Biochemist: The target is a response regulatory domain-containing protein from the Parcubacteria group.

Target sequence: MYKVLFVDDHKPFLEMYSLKFSQSGFETAVCQDSSKVLELARQTRPDIIFLDLVMGKHDGIEVLKQLKSTLETKWIPVVMFSNIDNAADRDLCIKNGASHYLVKIRFTPTELAEYARKVLTLM

Starting nanobody, numbered sequentially along the chain: QVQLVETGGGLVQPGGSLKLSCAASGSDVIILRMGWYRQAPGKQRELVATMTRRGNIDSEDSVKGRFTISRDNAKNTVYLQMNSLKPEDTAVYYCNAIGLRGGLTDYWGQGTQVTVSS

Structural biologist: Every structure and effect on binding here is a computational prediction, not a measurement.

Biochemist: If I mutate the binder's Leu32 to Phe, Gly102 to His and Gly103 to Gln, does predicted binding go down?

Structural biologist: Yes, sharply. Leu32 in CDR1 rests against target Leu122 and Met123, and Gly102 in CDR3 makes a backbone hydrogen bond with target Ser99. The variant has no reliable placement. Crowding is plausible, but no single mutation can be blamed.

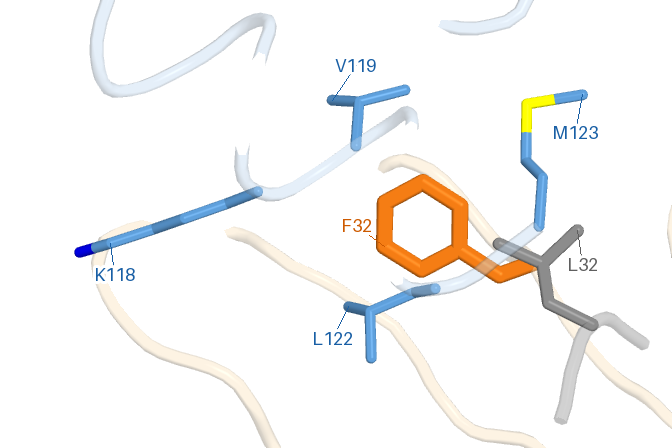
Leu32 to Phe near Leu122 and Met123, with the old side chain gray, the new one orange and target residues blue. Here and below, any dashes link polar atoms that lie close in one sampled model; the text goes by what most predictions agree on, which may be fewer bonds.

Biochemist: Tell me whether Leu100 to Asp, Gly103 to Arg and Leu104 to Met leave predicted binding better or worse.

Structural biologist: Much worse. In the baseline, Leu100 touches target Ser99, and Leu104 lies against target Lys118 and Leu122. Adding charges to this stretch of CDR3 may disrupt its packing.

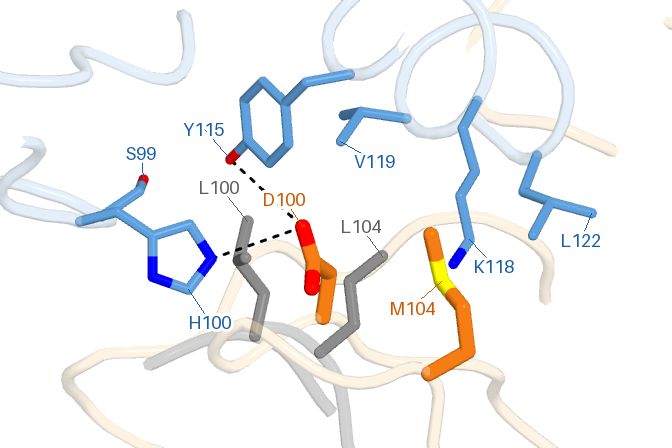
Leu100 to Asp and Leu104 to Met, with target Ser99, Lys118 and Leu122.

Biochemist: Would the Ile98 to Val variant outcompete the baseline?

Structural biologist: Plausibly not; they look evenly matched. The shorter side chain only grazes target Leu122, while binder Arg53 gains contact with target Met123. Ile98 stays.

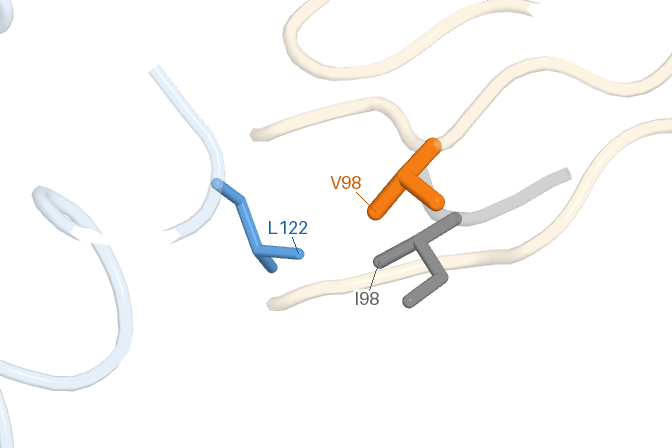
Ile98 to Val, with target Leu122.

Biochemist: If I introduce Arg53 to Lys, Arg101 to Lys and Gly103 to Arg, does predicted binding fall?

Structural biologist: Yes, steeply. Arg53 in CDR2 brushes target Leu122 and Met123, and Arg101 leans on target Ile94. Both keep their charge, so side-chain shape or the lost flexibility of Gly103 may matter.

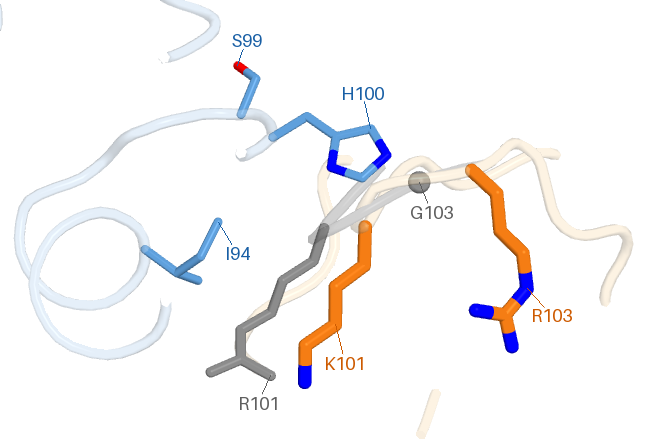
Arg101 to Lys and Gly103 to Arg, with target Ile94, Ser99 and His100.

Biochemist: Is Arg53 to Gln alone predicted to bind better or worse?

Structural biologist: Far worse, with no dependable bound arrangement. Arg53 hardly reaches the target, so its contacts don't explain the loss.

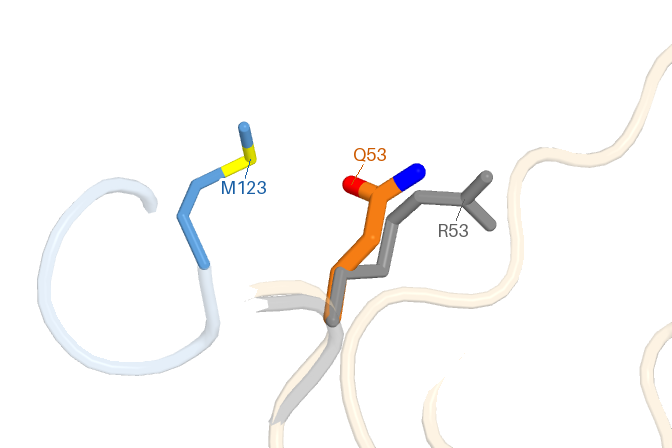
Arg53 to Gln, with target Met123.

Biochemist: Would a variant with Arg33 to Tyr, Arg54 to Asn and Leu100 to His outcompete the baseline?

Structural biologist: No, it would plausibly lose badly. Arg33 touches target Leu122, while Arg54 forms a salt bridge with target Asp47 and a backbone hydrogen bond with Met123. Asparagine cannot replace that charge pairing, though the other mutations may also hurt.

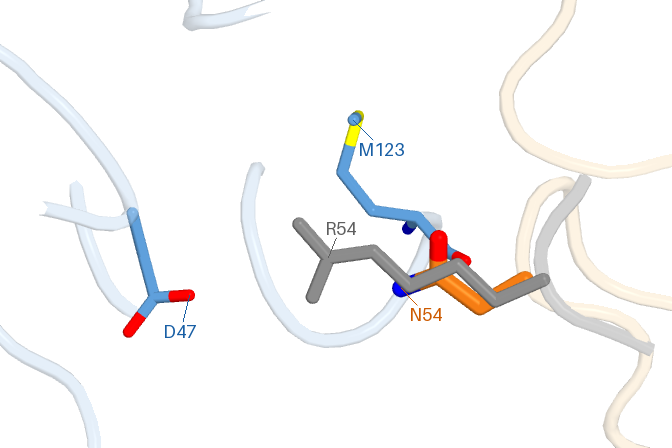
Arg54 to Asn, with target Asp47 and Met123.

Biochemist: With Arg54 to Phe, Gly102 to Tyr and Gly103 to Trp, does predicted binding drop?

Structural biologist: Yes, heavily. Phenylalanine cannot form the salt bridge to target Asp47, and large rings replacing the glycines could push CDR3 away from target Ser99.

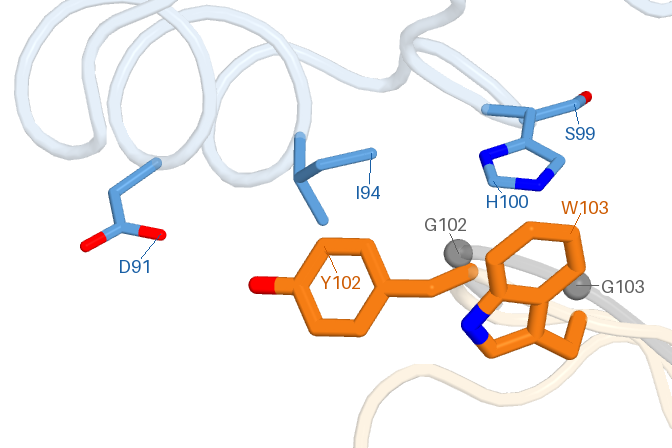
Gly102 to Tyr and Gly103 to Trp, with target Asp91, Ile94, Ser99 and His100.

Biochemist: Tell me how Arg53 to Phe, Leu100 to Phe and Gly102 to Ala compare with the baseline.

Structural biologist: Better, by prediction, and all three carry forward. Leu100 rested only on target Ser99; Phe100 also reaches Pro77, Val79, His100, Tyr115 and Val119, a largely nonpolar patch suited to a ring. Ala102 keeps the backbone bond to Ser99 and touches target Ile94, which binder Arg101 leaves. The backbones of Phe100 and Gly103 also bond to Ser99, while Phe53 only skims the target. Phe100 looks the likeliest contributor, but it isn't isolated.

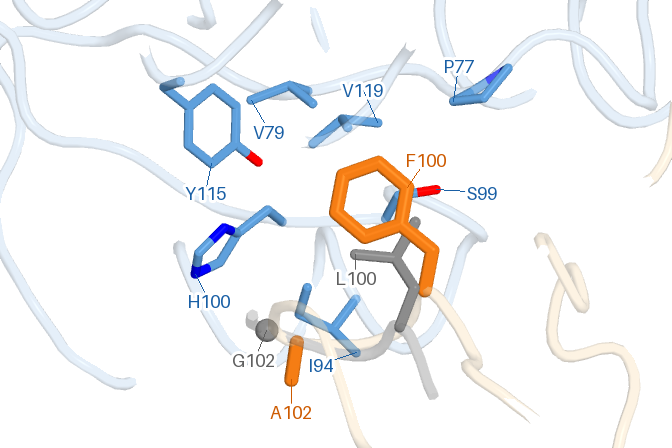
Leu100 to Phe and Gly102 to Ala, with target Pro77, Val79, Ile94, Ser99 and Tyr115.

Biochemist: Would Arg33 to Trp outcompete this baseline?

Structural biologist: No, it is predicted to lose by a wide margin. Arg33 lies beside target Leu122 in the starting design, and a broad, rigid ring may not fit where a flexible chain does.

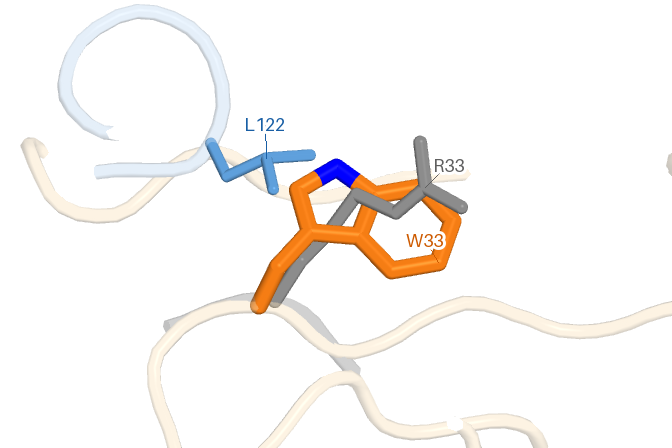
Arg33 to Trp, with target Leu122.

Biochemist: If I introduce Arg54 to Tyr, Ile98 to Tyr and Phe100 to Asp, does predicted binding go down?

Structural biologist: Yes, drastically. This removes the charge facing target Asp47, adds bulk beside target Leu122 and puts a carboxylate on the nonpolar patch. Any of these could be responsible.

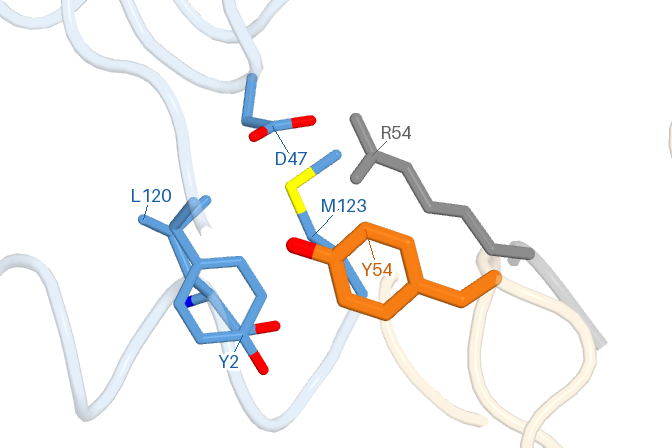
Arg54 to Tyr, with target Tyr2, Asp47, Leu120 and Met123.

Biochemist: Does Leu104 to Phe leave predicted binding better or worse?

Structural biologist: Much worse. Leu104 sits against Lys118 and Leu122 on a target helix. Phenylalanine is also hydrophobic, so its size or shape is the likely problem.

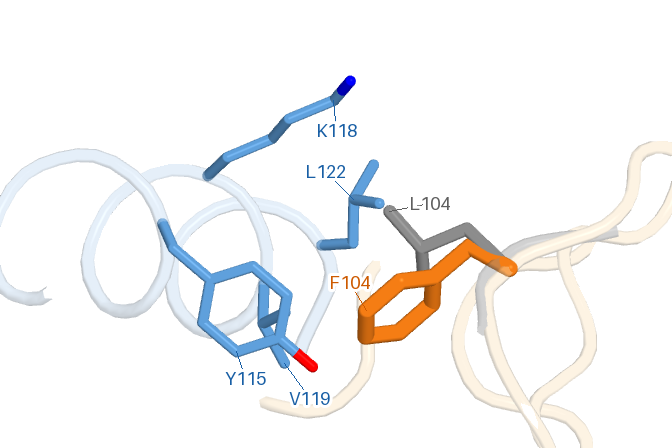
Leu104 to Phe, with target Tyr115, Lys118, Val119 and Leu122.

Biochemist: Would Phe53 to Trp, Arg54 to Phe and Leu104 to Val together beat the baseline?

Structural biologist: No, they would plausibly fall far behind. The salt bridge to target Asp47 is again impossible, valine has less reach toward the target helix, and tryptophan adds bulk near target Trp75. Their effects can't be separated.

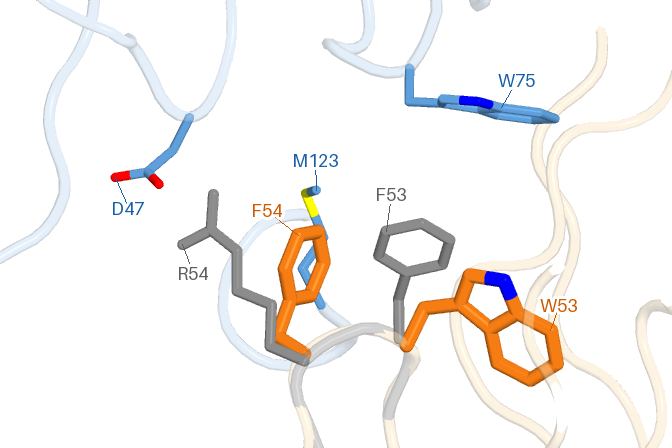
Arg54 to Phe and Phe53 to Trp, with target Asp47, Trp75 and Met123.

Biochemist: If I introduce only Arg33 to Tyr, does predicted binding fall?

Structural biologist: Yes, severely. As with tryptophan, no trustworthy complex emerges. Either rings fit poorly near target Leu122, or the arginine has a role its contacts don't reveal.

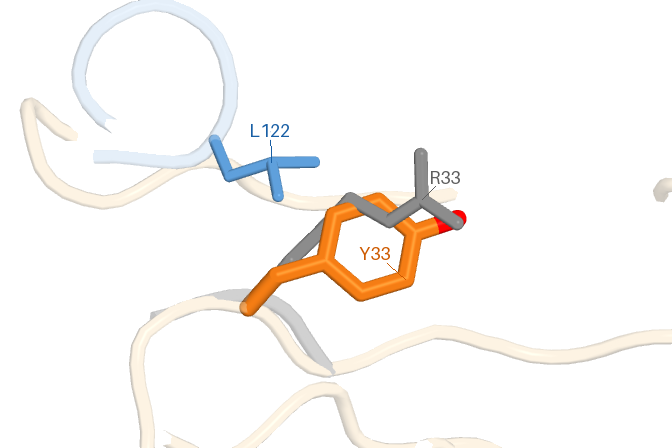
Arg33 to Tyr, with target Leu122.

Biochemist: Tell me whether Asp28 to Asn makes predicted binding better or worse.

Structural biologist: Better, and it joins the baseline. Asp28 in CDR1 has no lasting target contact, whereas Asn28 hydrogen-bonds to the backbone of target Lys95 and rests on Gly97. An amide can donate a hydrogen bond where a carboxylate cannot, which may explain the gain. Binder Arg101 also regains target Ile94, while binder Ile30 loses target Trp75.

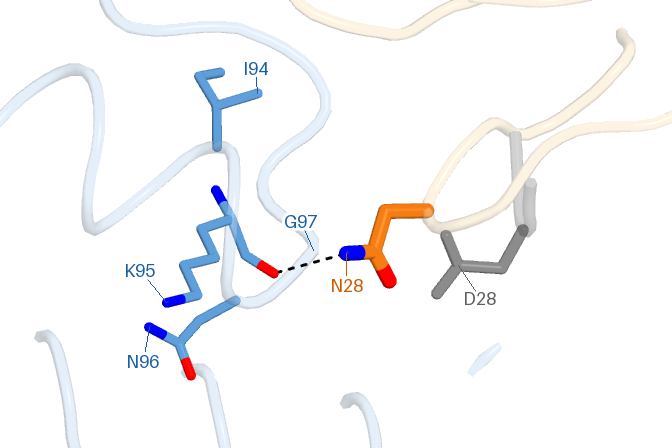
Asp28 to Asn, with target Ile94, Lys95, Asn96 and Gly97.

Biochemist: Would Thr52 to Leu, Phe100 to Gln and Arg101 to Leu outcompete the baseline?

Structural biologist: No, a large loss is predicted. Thr52 hydrogen-bonds to the backbone of target Met123, which leucine's side chain cannot do. Glutamine also offers the nonpolar patch less than Phe100 does, though neither explanation is isolated.

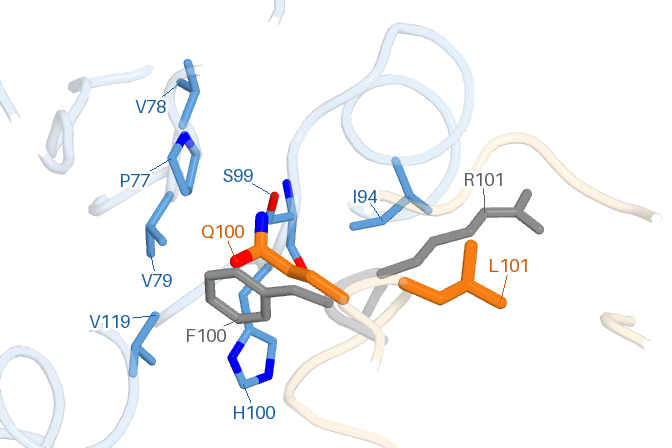
Phe100 to Gln and Arg101 to Leu, with target Pro77, Val79, Ile94 and Val119.

Biochemist: With Arg101 to Tyr, Leu104 to Ile and Asp106 to Glu, does predicted binding go down?

Structural biologist: No, it goes up, and all three are kept. Tyr101 takes over the contact with target Ile94. Ile104 holds target Lys118 and Leu122 and adds Val119, suggesting a snugger fit to the helix. Position 106 makes no steady contact either way. Binder Ile30 recovers target Trp75, while Ile98 leaves target Leu122. The credit belongs to the set.

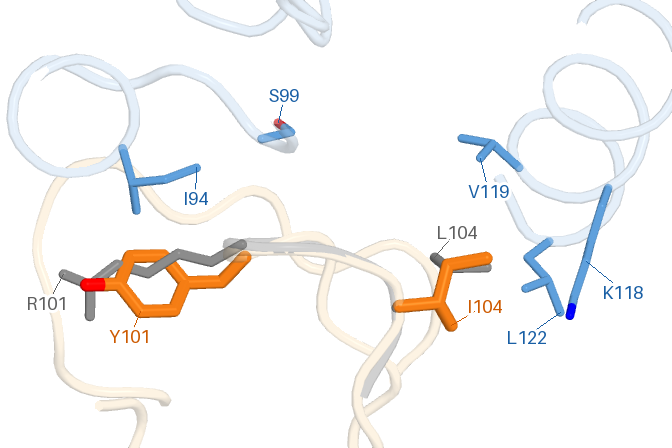
Leu104 to Ile and Arg101 to Tyr, with target Ile94, Lys118, Val119 and Leu122.

Biochemist: Is Ile30 to Ser predicted to bind better or worse?

Structural biologist: Far worse. Ile30 nestles against target Trp75 and Pro77, and a small polar serine probably leaves those nonpolar rings uncovered.

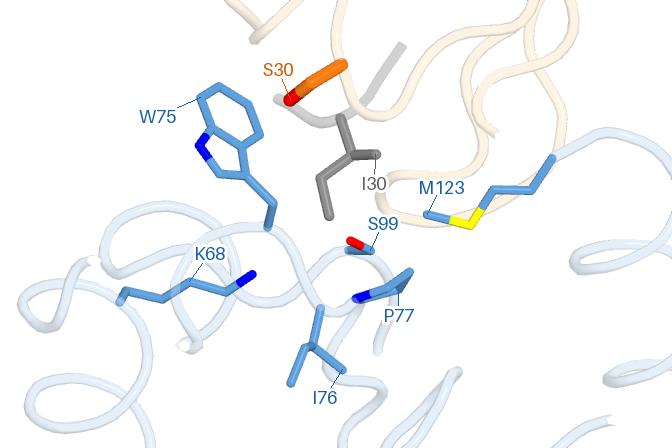
Ile30 to Ser, with target Trp75, Ile76 and Pro77.

Biochemist: Which design comes out best overall?

Structural biologist: The one from step sixteen, with a confidently modelled interface and predicted binding far above the start.

Final sequence: QVQLVETGGGLVQPGGSLKLSCAASGSNVIILRMGWYRQAPGKQRELVATMTFRGNIDSEDSVKGRFTISRDNAKNTVYLQMNSLKPEDTAVYYCNAIGFYAGITEYWGQGTQVTVSS

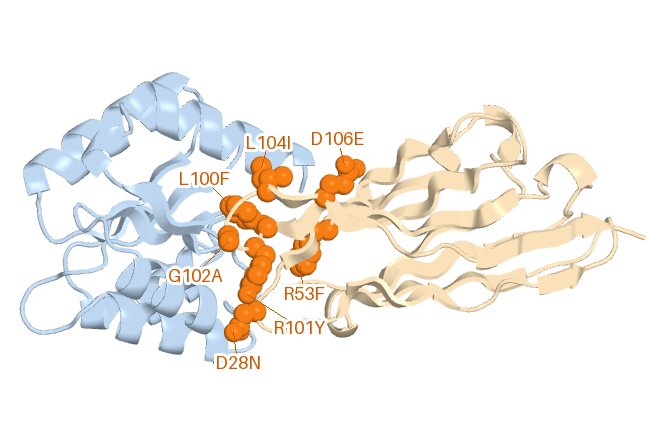
The final complex, with the target pale blue, the binder pale orange and side chains that differ from the start as orange spheres.

Biochemist: So what does this target want from a binder?

Structural biologist: The predictions favor nonpolar packing framed by hydrogen bonds to the target's backbone. In CDR3, that means Phe100 on the patch around target Pro77, Val79 and Val119, Tyr101 against Ile94, small residues at 102 and 103 beside Ser99, and an aliphatic Ile104 on the helix. In CDR1, Asn28 bonds to target Lys95, Ile30 covers Trp75 and Pro77, and Leu32 meets Leu122 and Met123. In CDR2, Thr52, Phe53 and Arg54 gather around target Met123, with Arg54 paired to Asp47.

Single mutations argue against Trp or Tyr at binder position 33, Phe at 104, Ser at 30 and Gln at 53. Losing Arg54, making position 100 polar and placing bulky residues at 102 or 103 also look unfavorable, though that evidence comes only from combined mutations.